The target is ribosomal protein S18 acetylase RimI from Flavobacteriaceae.

Target sequence: MVVFRAATPSDSEGIASLHVTSWQQNYRGAFSDMFLDAEALIERRLVWQARLNDNEPEQFISVAENEGAIVGFVYAYLNHSPEYGTLLDNPHVSSDMKGAGIGKNLMALVAKEADERYPHSGLYLWVLEQNEMAQNFYAHLNGKKIETVSGNDIGDRTILKSRYFWSDMKALLTKVK

Starting minibinder: MSFRFDGDDDIADELYRAVMSALAALIRLISDPNISGDDKEFLREMFKIFYAVFEELLKYRRRNGGDAQ

Predicted starting complex, target first:
């Protein structure tokens, strides 16, 4: 039914479309309406085309596919920080498929790869303070909120984001199974 | 590394937005049927240049952990 697999360059459009839909639903206020509604799709298409055609060995990209459609994805850069380990971009899951454990499975794939290749490194991500659902999800996985910083404004707003950190990959893997 | 702190992140974000705006405009112009073939060829060359800058900006932002959500 749902299949988890490595992303390929042919996935760029499906990933970009899901990413923009997710931003439009969850990131109003953090991004301007002009960007979200008029510019984000072109921007995400360009980003995902570049990412999926990059031969960077530390880049890890996986998708969840259901009946030929991309319904989830995750991006990570393995062992990115000496202090915090692997950088995870927030997984995104189609609103129609939420509650089916897809986000946990995508994080599990990253955590497994990070643990296998960098067994002494942790994993971290940044999440917008306004994204309470994502923060609750990471807290339930025993992520530790380490710091909150202001990011560069997208549009004309100050944006706050928090670093969540897992120092023990085996503990994280237990929570996401 | 005193020279690549918060200022570097701010600079990269400003440049990123400018380069994205240029790429979006180039895509729109290249798709415009009223633009001549010679002008489209010039615009395609400009797209290649800005896309290369964009690729470097993506690598820089990845190094600094300030990626898109």
């Amino acid at each position: 039914m749902v299949v988890f697999r490595a992303a390929t360059p042919s996935d760029s459009e499906g990933i970009a479309s899901l990413h923009v839909t997710s931003w439009q639903q969850n990131y109003r206020g953090a991004f301007s309406d002009m960007f979200l509604d008029a510019e984000a799709l072109i921007e995400r298409r360009l980003v995902w085309q570049a990412r999926l055609n990059d031969n960077e060995p530390e880049q890890f990209i996986s998708v969840a596919e259901n009946e030929g459609a991309i319904v989830g994805f995750v991006y990570a850069y393995l062992n990115h920080s000496p202090e915090y380990g692997t950088l995870l971009d927030n997984p995104h899951v189609s609103s129609d498929m939420k509650g089916a454990g897809i986000g946990k499975n995508l994080m599990a794939l990253v955590a497994k790869e990070a643990d296998e290749r960098y067994p002494h490194s942790g994993l971290y991500l940044w999440v917008l303070e306004q994204n309470e659902m994502a923060q609750n999800f990471y807290a339930h996985l025993n992520g530790k909120k380490i710091e909150t910083v202001s990011g560069n404004d997208i549009g004309d707003r100050t944006i706050l984001k928090s670093r969540y950190f897992w120092s023990d990959m085996k503990a994280l893997l237990t929570k996401v199974k | 590394m005193s020279f690549r702190f918060d200022g570097d992140d701010d600079i990269a974000d400003e440049l990123y937005r400018a380069v994205m705006s240029a790429l979006a405009a180039l895509i729109r112009l290249i798709s415009d049927p009223n633009i001549s073939g010679d002008d489209k060829e010039f615009l395609r060359e400009m797209f290649k240049i800005f896309y290369a800058v964009f690729e470097e900006l993506l690598k820089y932002r990845r190094r600094n952990g300030g990626d898109a959500q």

All structures and outcomes here are computed predictions, and none has experimental confirmation.

## Round 1

Problem. The binder's D9 grazes target N152, L23 rests on target L46, R63's backbone hydrogen-bonds to target H80, and D67 brushes target R51 and D89. What do D9→H, L23→F, R63→T and D67→M do?

Solution. The set is computed to be strongly unfavorable. No reliable binding mode emerges, so no single edit can be blamed.

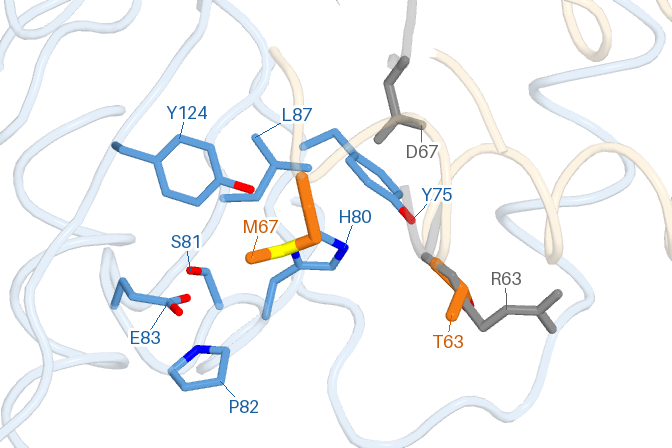
D67→M and R63→T overlaid on the parent's pose near target Y75, H80 and L87, with old side chains gray, new ones orange and target residues blue. Each close-up shows one of several predicted models, with close polar atoms joined by dashes; only those that persist from model to model count as bonds in the text.

## Round 2

Problem. Binder Y16 hydrogen-bonds to target E43, L58 touches target V47, and R63 contacts target H80. How do Y16→F, L58→R and R63→E fare?

Solution. The variant ranks far lower and cannot be placed with confidence. Removing tyrosine's hydroxyl or putting charge against valine could each contribute.

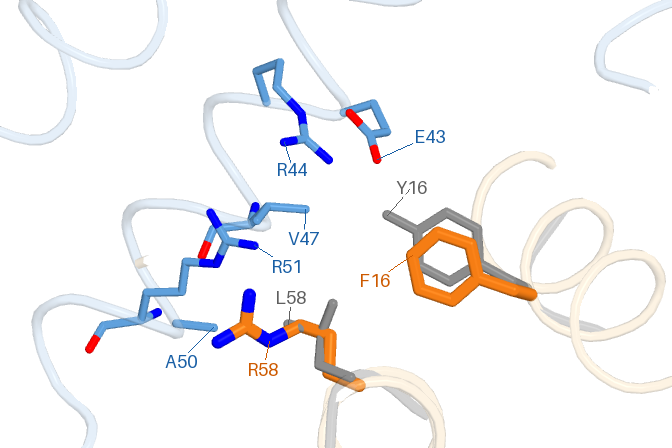
Y16→F and L58→R overlaid on the parent's pose near target E43 and V47.

## Round 3

Problem. Binder R63 bonds to target H80 through its backbone. Does R63→I alone matter?

Solution. It is predicted to destabilize the complex. I63 only skims H80, binder D10 and D13 lose target N152, and Q69 loses target H92. Isoleucine's branching near the backbone may disturb the local geometry.

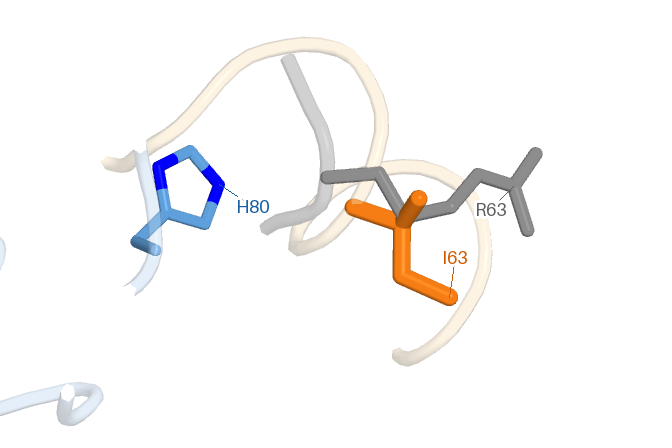
R63→I beside target H80.

## Round 4

Problem. Binder D10 hydrogen-bonds to target N152. In helix 2, R62 forms a salt bridge with target D54 and touches Y77, and, like R63, bonds to target H80. What follows from D10→E, R62→F and R63→Q?

Solution. They are predicted to be highly deleterious, leaving no dependable pose. Phenylalanine cannot keep the salt bridge, which is one possible cause.

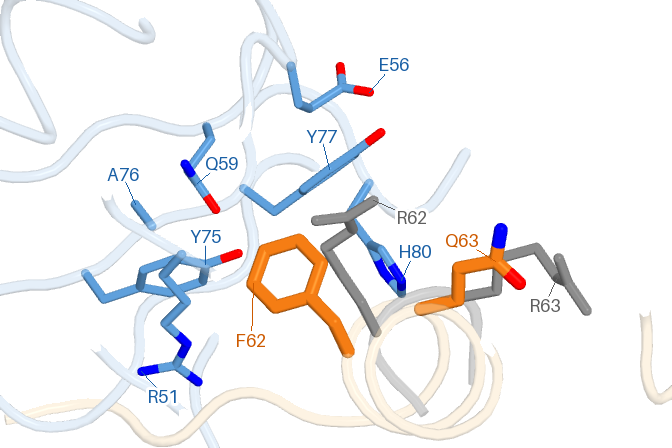
R62→F and R63→Q overlaid on the parent's pose near target Y77 and H80.

## Round 5

Problem. Binder L23, in helix 1, lies against target L46. What does L23→Y do?

Solution. This edit alone is expected to reduce affinity sharply, and the binder's placement becomes uncertain. Since phenylalanine here also appears in a failed variant, the space probably suits leucine better than a bulky ring.

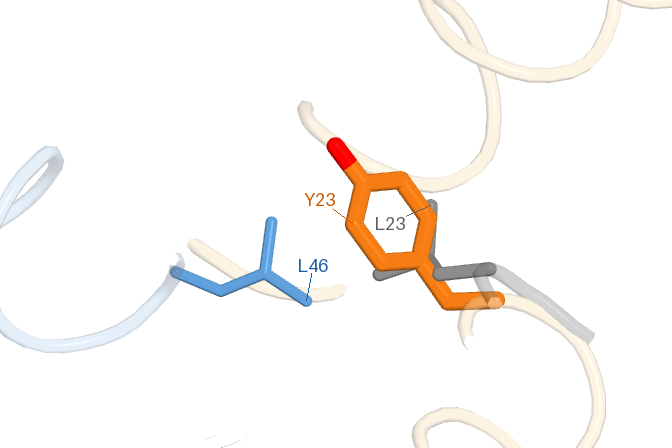
L23→Y beside target L46.

## Round 6

Problem. The binder's terminal Q69 touches target Y27 and L128 and hydrogen-bonds to H19, H92 and W126. Binder Y16 meets target E43, R62 meets D54, and R63 meets H80. How do Y16→F, R62→I, R63→I and Q69→M compare with the parent?

Solution. They rank far lower, without a credible pose. R63→I is already unfavorable alone, and the other edits remove polar groups, so the methionine cannot be judged separately.

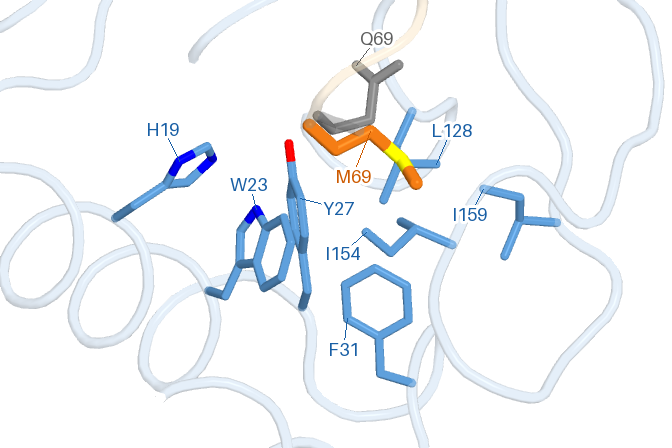
Q69→M among target H19, W23, Y27 and L128.

## Round 7

Problem. Binder R17 grazes target D153, Y51 and F54 cover target L46, A50 and V47, and R62 pairs with target D54. What about R17→V, Y51→H, F54→L and R62→Q?

Solution. The combination is predicted to destabilize the complex severely, and no clear arrangement is found. Shrinking the aromatic cover while removing a salt bridge may explain it.

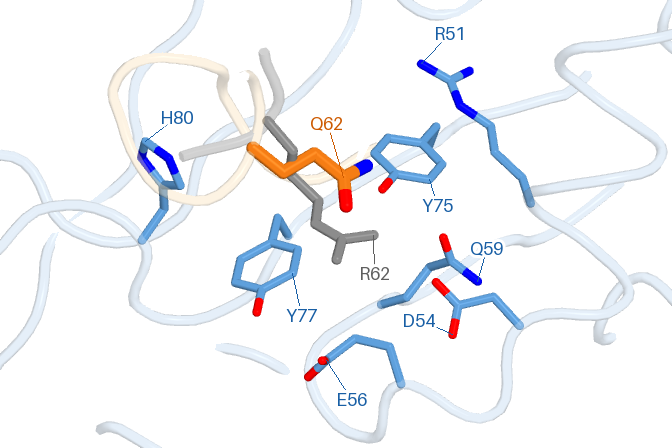
R62→Q overlaid on the parent's pose near target D54 and Y77.

## Round 8

Problem. Binder D13 touches target N152, I27 brushes target I42 and L46, and D67 brushes target R51 and D89. What results from D13→E, I27→T and D67→E?

Solution. The set is predicted to be neutral, and the parent stays. E13 keeps N152, while T27 makes no lasting contact. E67 forms salt bridges with target R44 and R51 but approaches the acidic E43 and D89, and binder Q69 loses its bonds to target H19 and H92. Gains and costs plausibly cancel.

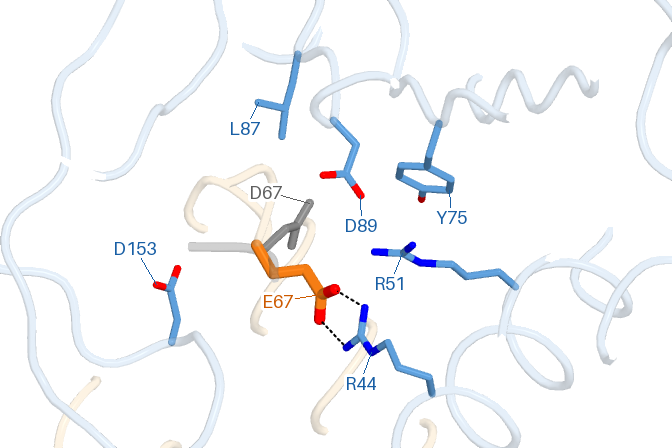
D67→E near target R44, R51 and D89.

## Round 9

Problem. Binder D10 and D13 contact target N152, and R62 pairs with target D54. How do D10→A, D13→Q and R62→Q fare?

Solution. They are computed to be very unfavorable, with no trustworthy pose. Losing D10's hydrogen bond and R62's charge together may be too costly.

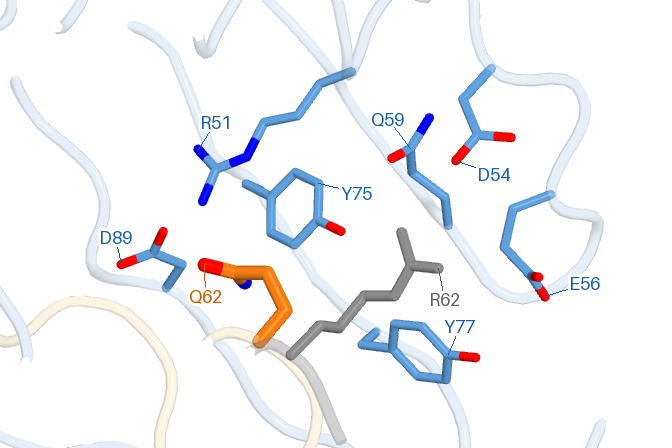
R62→Q near target D54, E56 and Y77.

## Round 10

Problem. G66, in the binder's terminal loop, has no persistent target contact. What does G66→M do?

Solution. It is expected to enhance affinity greatly, and the variant becomes the parent. M66 only grazes target D153, but new hydrogen bonds join binder R61 to target D153, R62 to Q59 and G65 to H80, while D10 releases target N152. Replacing flexible glycine may settle the loop and its neighbors.

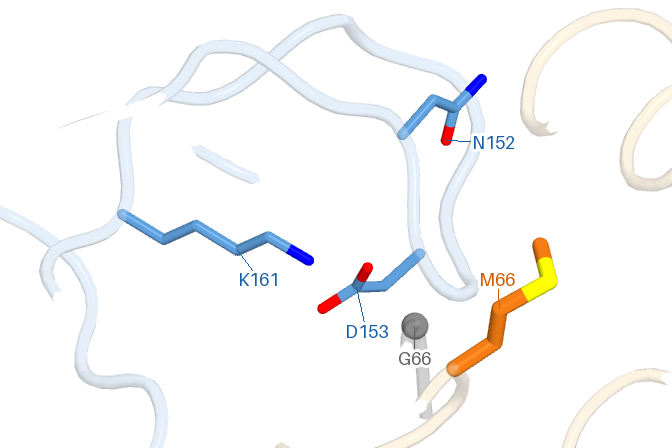
G66→M near target N152, D153 and K161.

## Round 11

Problem. Binder A24 brushes target I42, Y51 rests on target L46, and R63's backbone bonds to target H80. What do A24→R, Y51→F and R63→M bring?

Solution. The variant ranks higher, and all three edits carry forward. R24 lies along target E39 and I42, hydrogen-bonding to E39's backbone. F51 covers target L46, Q49 and A50, binder F47 joins it at L46, and M63 keeps the H80 bond. Broader coverage of this target helix probably helps, though no edit is isolated.

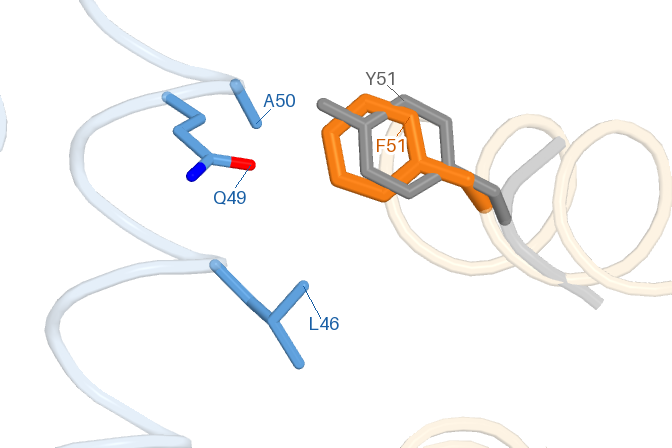
Y51→F against target L46, Q49 and A50.

## Round 12

Problem. Binder D13 and R17 graze target N152, M20 lies against target E43 and L46, and M66 skims target N152 and D153. What comes of D13→T, R17→K, M20→N and M66→A?

Solution. They are predicted to be strongly deleterious. T13 touches N152, and K17 bonds to the backbone of target N152 and G155, but N20 loses L46 and A66 merely skims D153. Removing both methionines, one installed with large benefit in round 10, may outweigh the new bonds.

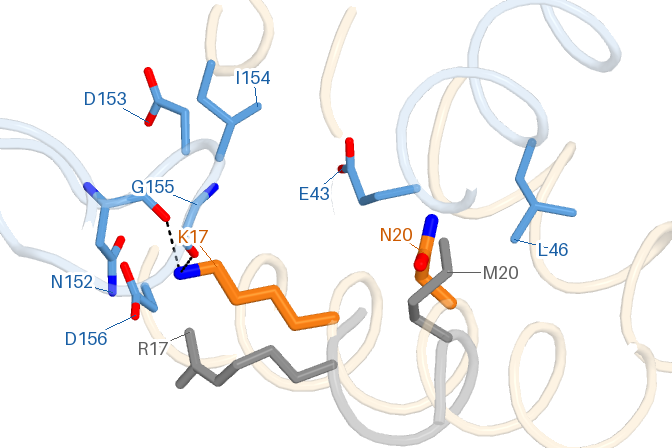
M20→N and R17→K near target E43, L46, N152 and G155.

## Round 13

Problem. Binder F51 and F54 cover target L46, V47, Q49 and A50, and M63 bonds to target H80. How do F51→P, F54→M and M63→L fare?

Solution. They are expected to reduce affinity steeply, and no convincing pose remains. Proline likely disrupts helix 2, and both rings are gone.

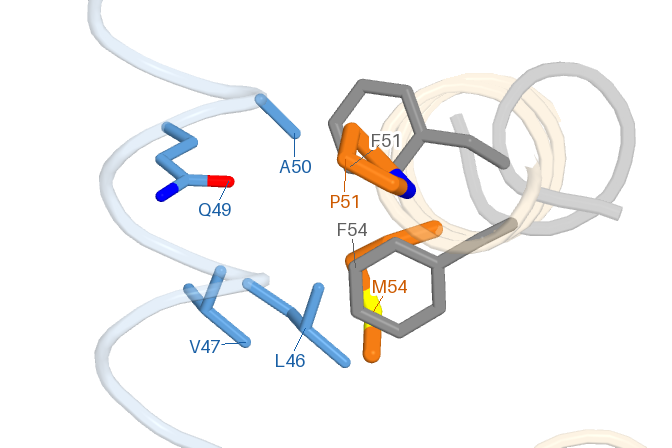
F51→P and F54→M near target L46, V47, Q49 and A50.

## Round 14

Problem. Binder D13 grazes target N152, M20 touches target E43 and L46, and M63 bonds to target H80. Binder Q69 touches target Y27 and L128 and hydrogen-bonds to Y27, N90 and W126, among others. What do D13→Q, M20→V, M63→R and Q69→L do?

Solution. Together they are predicted to stabilize the complex, and all carry forward. Q13 bonds to the backbone of target N152 and G155, V20 keeps only E43, and R63 retains H80. L69 nestles against target W126, V127, L128 and I154, its backbone bonding to H19, W23 and D89. Binder D10 regains target N152. Leucine plausibly suits this nonpolar pocket, but the credit is shared.

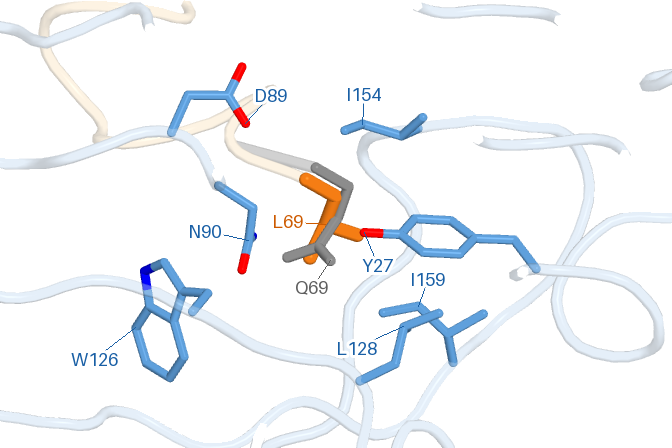
Q69→L among target W126, L128 and I154.

## Round 15

Problem. Binder D10 bonds to target N152, and binder E56 has no regular target partner. Binder R62 pairs with target D54 and also contacts target E56, Q59, Y77 and H80. What about D10→A, E56→P and R62→Q?

Solution. The variant ranks lower, so the parent stays. A10 and P56 make no lasting contact, and Q62 instead bonds to target R51 and Y75. Binder K59 forms salt bridges with target D54 and E56, apparently too little to offset the lost contacts or a proline within helix 2.

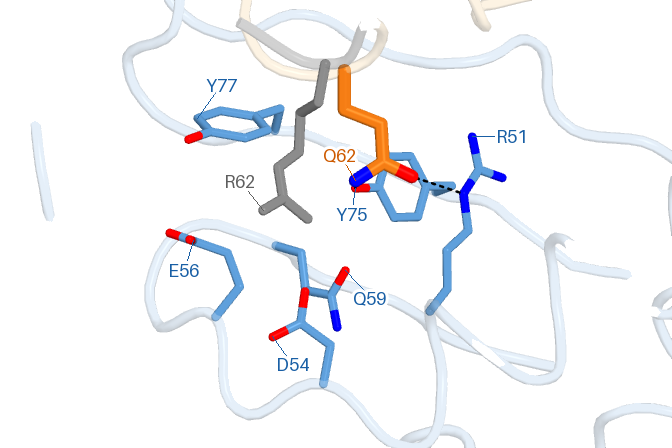
R62→Q near target R51, D54, E56 and Y75.

## What the target wants

The best design, from round 14, ranks far higher than the start and has a confidently predicted interface: MSFRFDGDDDIAQELYRAVVSALRALIRLISDPNISGDDKEFLREMFKIFFAVFEELLKYRRRNGMDAL

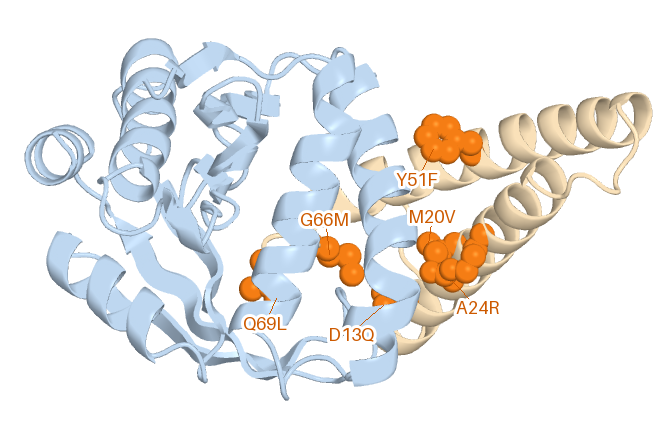
The final complex, target pale blue and binder pale orange, with side chains that differ from the start as orange spheres.

The predictions favor nonpolar cover over target L46, V47 and A50, supplied by binder L23, F47, F51, F54 and L58. At the edges, they favor hydrogen bonding from binder Y16 to target E43, from R24 to target E39, and from D10 and Q13 to the target loop around N152.

Binder position 62 appears to need arginine facing target D54, since every variant replacing it ranks lower, though always with other edits. Position 63 bonds to target H80 through its backbone and accepts arginine or methionine. In the terminal loop, methionine in place of glycine at 66 gives the clearest predicted gain, D67 pairs with target R44 and R51, and L69 sits in the pocket by target W126 and L128.

The predictions argue most directly against tyrosine at binder position 23 and isoleucine at 63. Evidence from combined edits also cautions against proline in helix 2, losing the rings at 51 and 54, and pairing a polar residue at 20 with a small one at 66.